User: The target is a phosphotransferase system (PTS) EIIB protein from Actinomycetes, possibly just one domain of it.

Target sequence: MSLAQELLAAVGGRENVASLTRCWARLRFELHDTDLVDEAAVAAQDQVAIAVHQRGQYQIALRSGLLETFDELTVLLRR

Starting minibinder, 71 residues: SEEELFFEILELIDKAEEKLIEMGINPNKEGEEVVLEYYAKKNGVNVEGKVFQDYSKEEQIEIFKIFLESV

Computed backbone of the complex, before any changes:
Amino acid sequence: MSLAQELLAAVGGRENVASLTRCWARLRFELHDTDLVDEAAVAAQDQVAIAVHQRGQYQIALRSGLLETFDELTVLLRR
Amino acid sequence: SEEELFFEILELIDKAEEKLIEMGINPNKEGEEVVLEYYAKKNGVNVEGKVFQDYSKEEQIEIFKIFLESV
Repeated sequence: MSLAQELLAAVGGRENVASLTRCWARLRFELHDTDLVDEAAVAAQDQVAIAVHQRGQYQIALRSGLLETFDELTVLLRR
Repeated sequence: SEEELFFEILELIDKAEEKLIEMGINPNKEGEEVVLEYYAKKNGVNVEGKVFQDYSKEEQIEIFKIFLESV
């Protein structure tokens, strides 16, 4: 599975995602239920530098590949 | 190191976002454009069509520092 698919599953799947944005080096998820986040699965991804809950978002900082991962997540979320 | 630069950038992002929020600017939408415009003005360059990922880590640090010094 791609990084985007792994992260989407780890945050509780498409139905748990209220919105997704990106800014700087971060994916920024607004989630319906933050308790569904599999924090260990997120942290296990080599590309993930840090993941934090702040400002009403679950923010995942990526070392590289932000634009590509965001674009794929956007496609996955449309369905 | 690259890792040290990356974590410095993450810290600067947090500071910049706090300032953008104080200014009434949504950091998830127009924040990147606002921050880049300060860099454009300081350096006399055009940032139209540029995104944060177009810049090196060293340039990204400079971009945030210019913004934070300007506001």

Where do they meet?

Model: The site spans several target strands, bearing R22, R26 and R28, and a loop carrying W24. The binder's first helix lies along the strands, while side chains from all three helices and a loop surround W24. Every structure and binding outcome here comes from a computational model assessing predicted interfaces, not from measurement.

User: What happens with the binder changes E32K and F64V?

Model: Both original residues touch target W24, and E32 forms a salt bridge with target R22. The variant scores about level with the start, which remains the running best. K32 still touches W24, V64 has no stable contact, and the binder shifts. New packing on target A49 and I50 may offset contacts lost elsewhere.

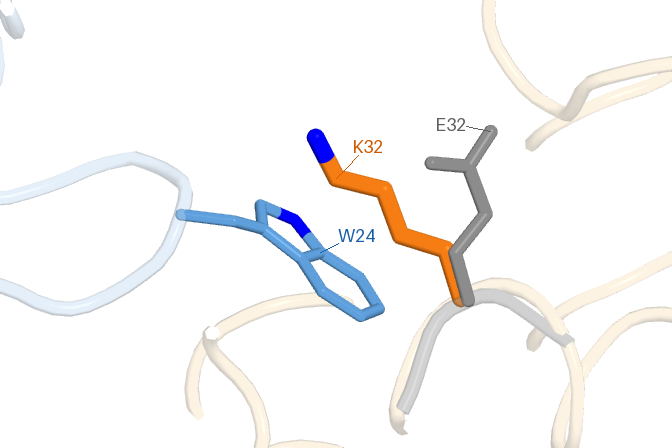
E32K near target W24, with the old binder overlaid on the new pose, the old side chain gray, the new one orange and the target blue. Only one of the repeated predictions is pictured each time, with dashes for its possible hydrogen bonds; the description keeps to bonds found in a majority of the models.

User: What about E17D with N28D?

Model: Binder E17 hydrogen-bonds to target W24 and pairs with R28 and R55, while binder N28 hydrogen-bonds to target Q57. This variant is predicted to bind far better and becomes the running best. D17 loses only R55. D28 keeps Q57 and adds a hydrogen bond to target T21 and a salt bridge with R28. Another acid probably suits this arginine-rich patch, though neither change is isolated.

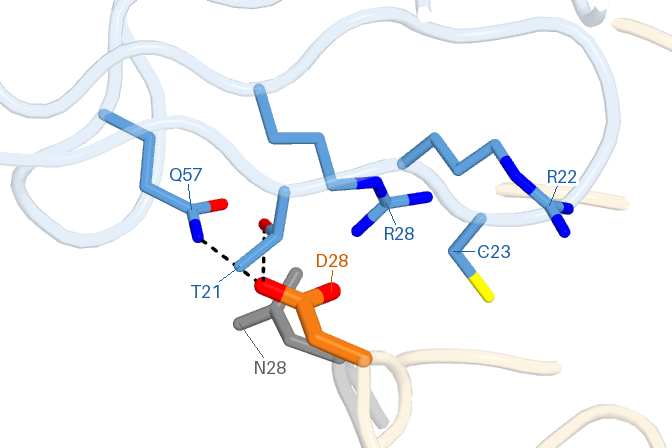
N28D with target T21, R28 and Q57.

User: Building on that, how do E3I and E32M fare?

Model: Binder E3 grazes target R63, and E32, in the second helix, now both packs against target W24 and hydrogen-bonds to its backbone. The pair is predicted to weaken binding greatly. I3 makes no lasting contact, and M32 keeps the packing without the hydrogen bond, which may explain part of the loss.

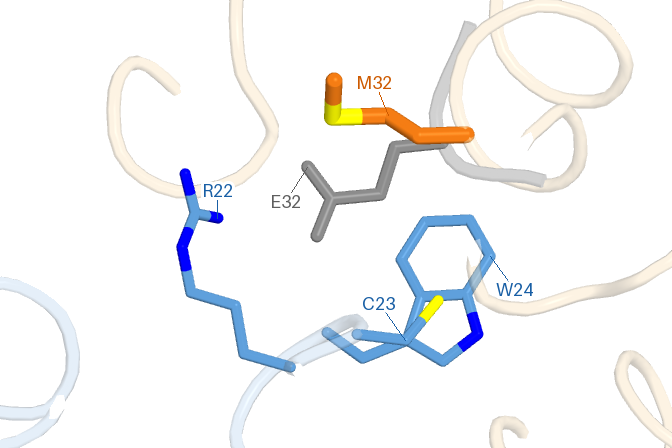
E32M beside target R22, C23 and W24.

User: And Q53M?

Model: Q53, in a binder loop, hydrogen-bonds to the backbone of target W24 and touches L67. The variant scores below the running best. Methionine reaches target A25, L66 and L67, but that packing apparently cannot replace the amide's hydrogen bond.

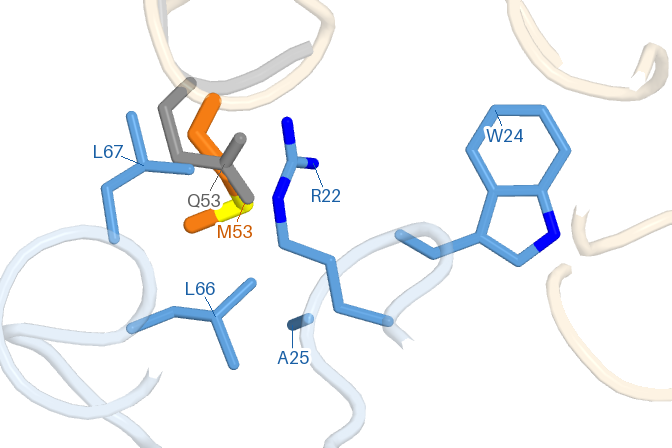
Q53M among target W24, A25, L66 and L67.

User: What do E32L and F64L do together?

Model: Binder E32 holds the backbone of target W24, and F64 meets that residue from the third helix. The variant is predicted to bind much more weakly. L64 still packs there, but L32 only brushes W24. Losing the hydrogen bond and an aromatic neighbor could both matter.

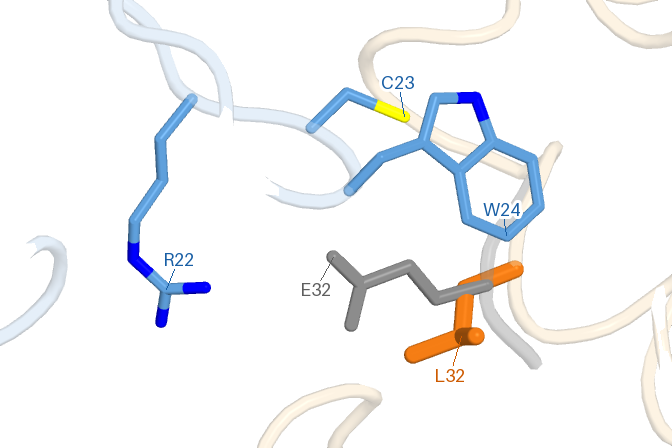
E32L near target R22, C23 and W24.

User: How does Q53E do?

Model: Binder Q53 contacts target L67 and the W24 backbone. The change is predicted to be very harmful. E53 gains a salt bridge with target R22 and a hydrogen bond to the A25 backbone, yet binder positions 53 and 32 both lose their bonds to W24. Those bonds seem worth more than the new charge pair.

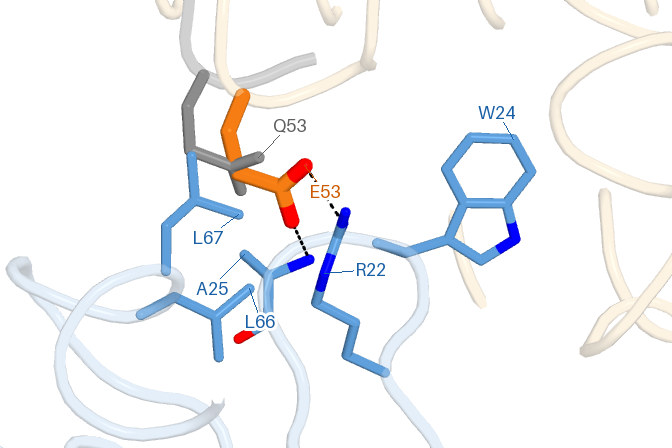
Q53E with target R22, W24 and A25.

User: What about E32M alone?

Model: This replaces the glutamate bonded to the backbone of target W24. It is predicted to bind worse. Methionine keeps only the packing, again pointing to the hydrogen bond. The drop was larger alongside E3I, so that change probably carries its own cost.

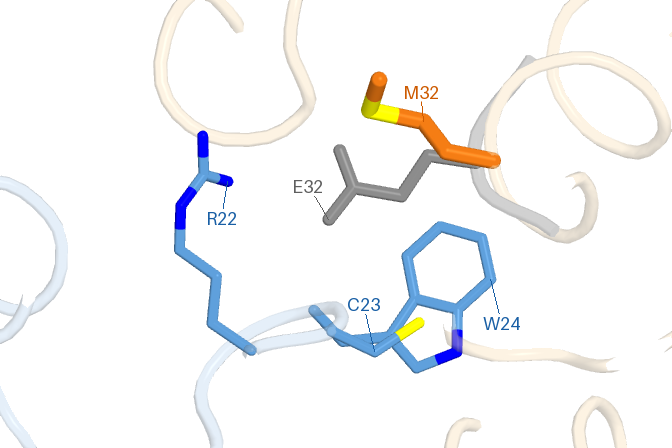
E32M against target R22, C23 and W24.

User: And D17W?

Model: From the first helix, binder D17 hydrogen-bonds to target W24 and pairs with R28. The variant scores far below the running best. Tryptophan lies against target C23, R28 and R55, but both polar links vanish, as does binder E32's hydrogen bond. A bulky neutral ring probably fits poorly where a small acid meets positive charge.

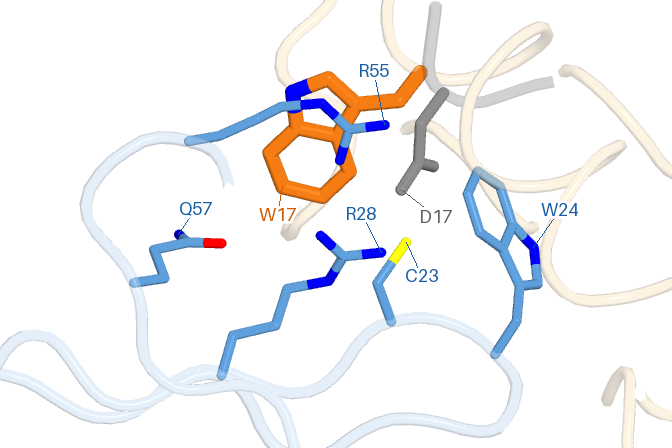
D17W among target C23, W24, R28 and R55.

User: What does Q53F give?

Model: The binder's glutamine bonds to the backbone of target W24 and rests against L67. Phenylalanine is predicted to weaken binding. It touches target W24, A25, L66 and L67, but neither binder position 53 nor 32 now bonds to that backbone. As with methionine, broader packing seems a poor trade.

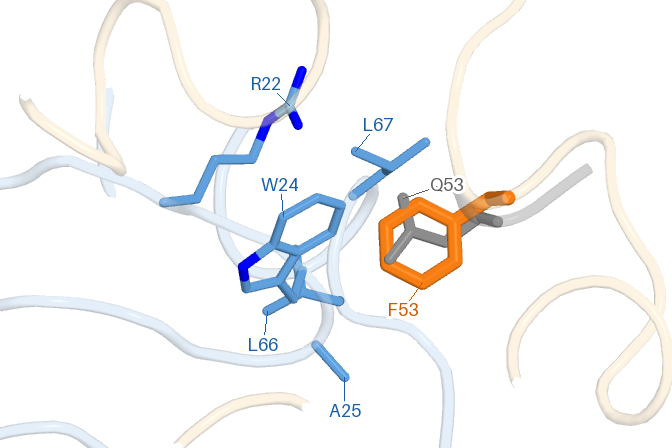
Q53F beside target W24, A25, L66 and L67.

User: How about E32D?

Model: Binder E32 reaches the backbone of target W24, and aspartate has the same charge with one less carbon. The variant is predicted to bind far worse. D32 touches W24 without the hydrogen bond, suggesting that reach matters and charge alone is insufficient.

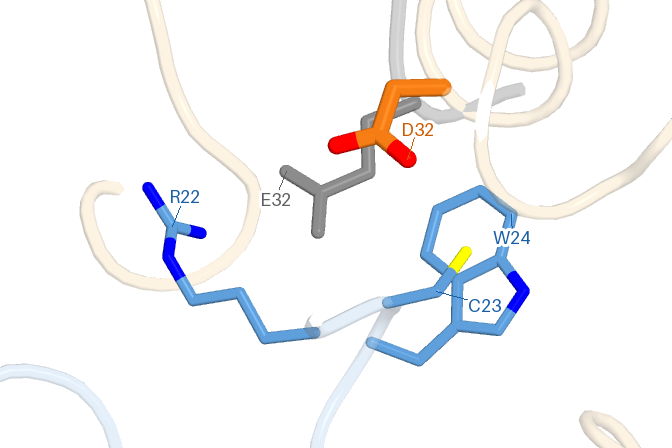
E32D with target R22, C23 and W24.

User: What happens with Q53D and F64W?

Model: Binder Q53 and F64 both contact target W24, and Q53 also touches L67. Together the changes are predicted to be very harmful. The binder cannot be placed reliably, so no contacts can explain the loss.

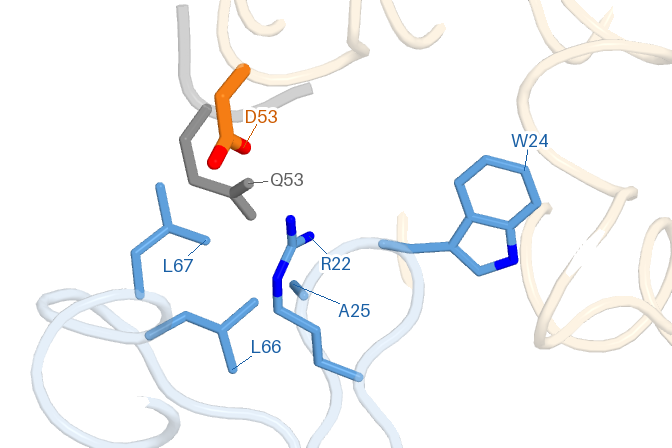
Q53D near target W24, A25 and L67.

User: And L10T with N46K?

Model: Binder L10 touches target I50 and bonds through its backbone to R26, while N46, in a binder loop, makes no regular contact. The variant scores below the running best. T10 keeps both contacts and K46 gains none, but binder E32 loses its hydrogen bond. That loss or threonine's smaller nonpolar surface may contribute.

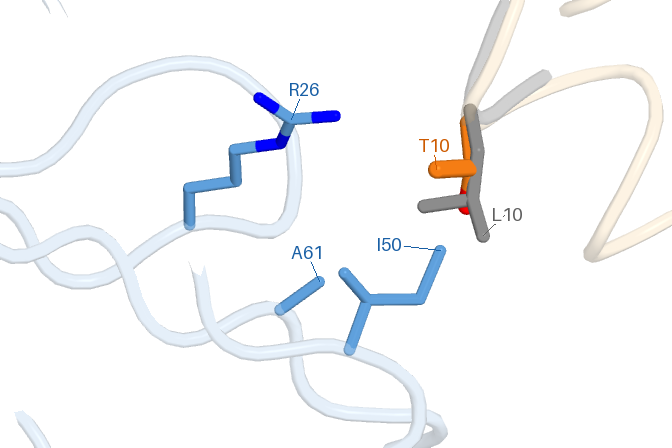
L10T with target R26, I50 and A61.

User: What about F52M plus F64L?

Model: Both binder phenylalanines rest against target W24. Replacing them is predicted to weaken binding sharply. No trustworthy pose emerges, so a need for aromatic rings around W24 is only a guess, and neither change can be singled out.

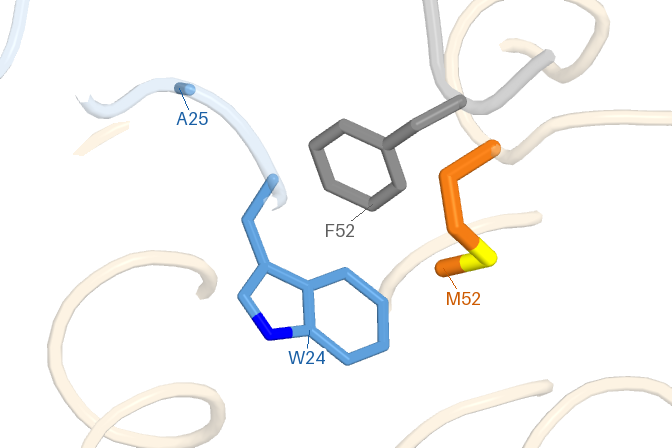
F52M beside target W24 and A25.

User: How do I13M and E32F fare?

Model: Binder I13 touches target W24 and R26, and E32 bonds to the W24 backbone. The variant is predicted to bind much more weakly. M13 adds target A25, F32 keeps only packing, and binder L10 leaves target I50. The missing hydrogen bond is again a suspect, though I13M may contribute.

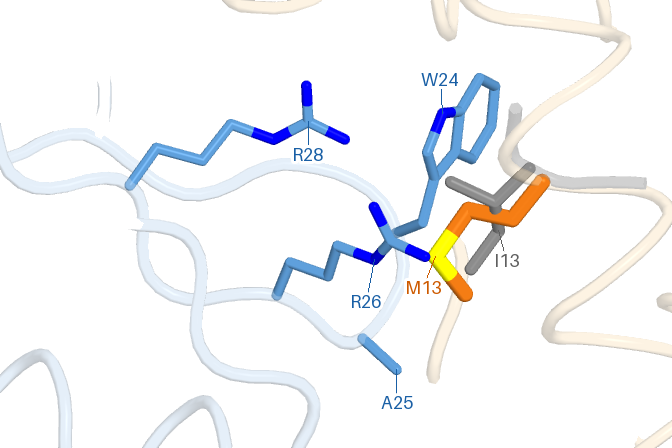
I13M among target W24, A25 and R26.

User: What does F64Y do?

Model: It adds a hydroxyl to a binder ring that packs against target W24. The variant scores far below the running best. Y64 still touches W24, while binder D28 loses its hydrogen bond to target T21. The hydroxyl might disturb the binder's own packing, but the contacts do not explain so large a drop.

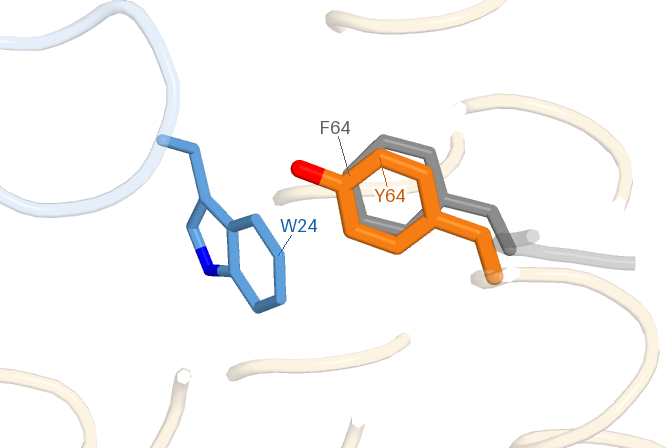
F64Y next to target W24.

User: And F6W with E32L?

Model: Binder F6 sits against target A49, L62 and R63, while E32 holds the W24 backbone. The pair is predicted to bind far worse. Its placement is too uncertain to read contacts or divide the blame.

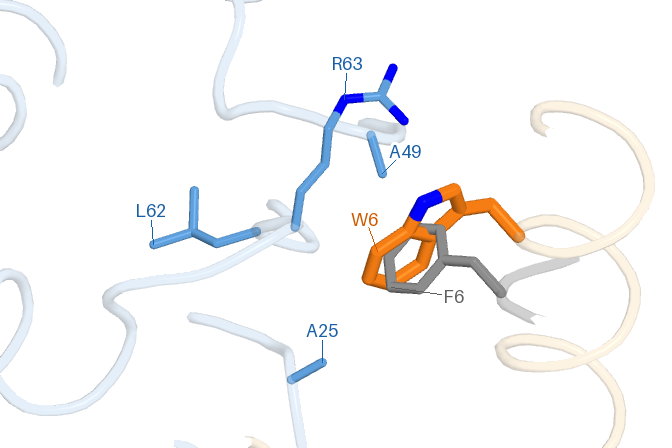
F6W with target A49, L62 and R63.

User: What about G31F?

Model: G31, in the binder's second helix, hardly reaches target W24. The change is predicted to strengthen binding and joins the running best. F31 covers target C23, and binder F6 and I9 gain contact with W24, although some contacts go, including binder D17's hydrogen bond to W24. The ring probably fills space that glycine left empty.

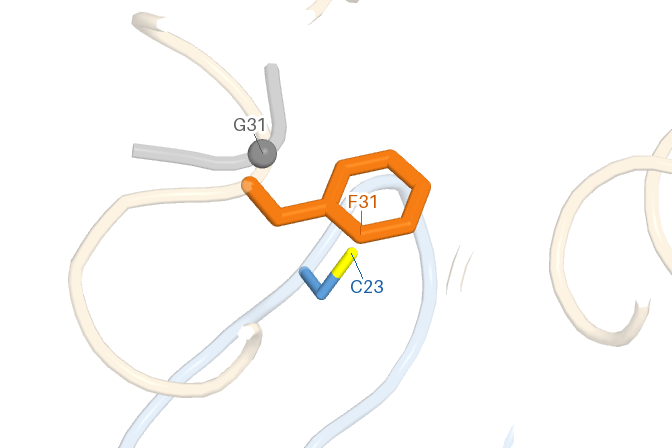
G31F beside target C23.

User: How does L10W do?

Model: Binder L10 now touches target W24 and bonds through its backbone to R26. The variant is predicted to bind more tightly and becomes the running best. W10 retains those contacts and spreads over target R26, I50, V52 and A61, while binder F6 and F7 gain I50. A broad ring likely suits this largely nonpolar strand surface.

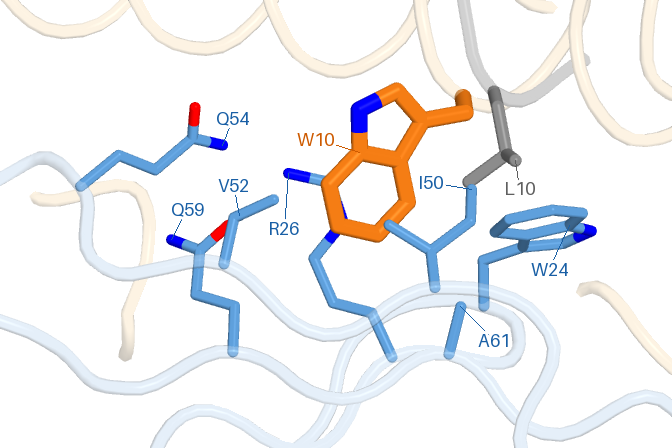
L10W among target W24, R26, I50, V52 and A61.

User: And D14N with Q60M?

Model: Binder D14 pairs with target R26 and hydrogen-bonds to Q54, and Q60, in the binder's third helix, hydrogen-bonds to target W24. The variant scores above the running best, so both changes stay. N14 keeps Q54, binder D17 takes over the R26 salt bridge, and M60 packs against W24. Binder W10 loses its W24 contact and backbone bond to R26. Either the methionine packing or the rearranged charge pairs could explain the gain.

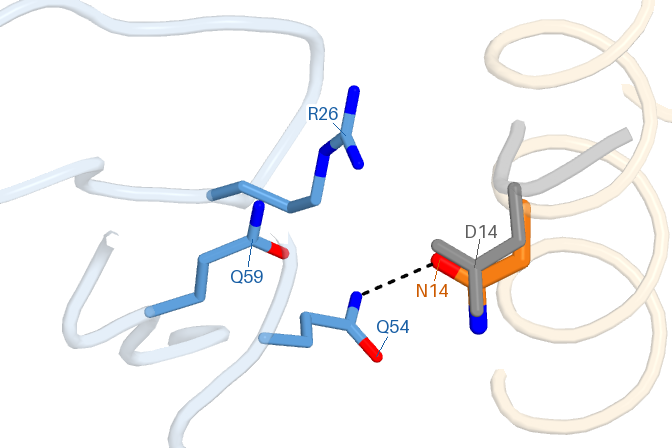
D14N with target R26, Q54 and Q59.

User: Which design is best overall?

Model: The one carrying L10W, D14N, E17D, N28D, G31F and Q60M. It is predicted to bind far better than the start, with a confidently modelled interface.

Its sequence: SEEELFFEIWELINKADEKLIEMGINPDKEFEEVVLEYYAKKNGVNVEGKVFQDYSKEEMIEIFKIFLESV

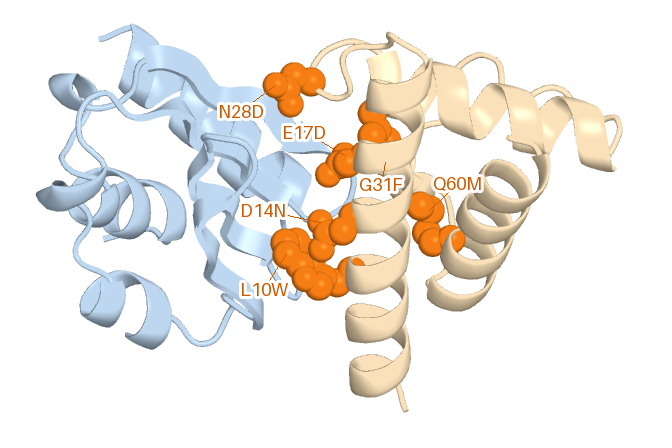
The whole final complex, with the target pale blue, the binder pale orange and side chains that differ from the start as orange spheres.

User: What does this target want from a binder?

Model: The predictions favor a nonpolar enclosure for target C23 and W24, built from binder F6, I9, I13, F31, F52 and M60. They also favor aromatic rings at binder positions 6, 7 and 10, over the strand surface around target I50 and A61. On the polar side, they favor aspartates at binder 17 and 28 facing target R26, R28 and R55, a hydrogen-bonding residue at 14 for target Q54, and glutamine at 53 for the W24 backbone.

They disfavor a bulky ring at binder 17 and trading Q53's hydrogen bond for packing or charge. Binder E32 and F64 also seem worth keeping, though neither is among the final design's main contacts. Replacing both is predicted to be harmless in the starting design, where the pose shifts, but every later variant that alters either scores below the running best.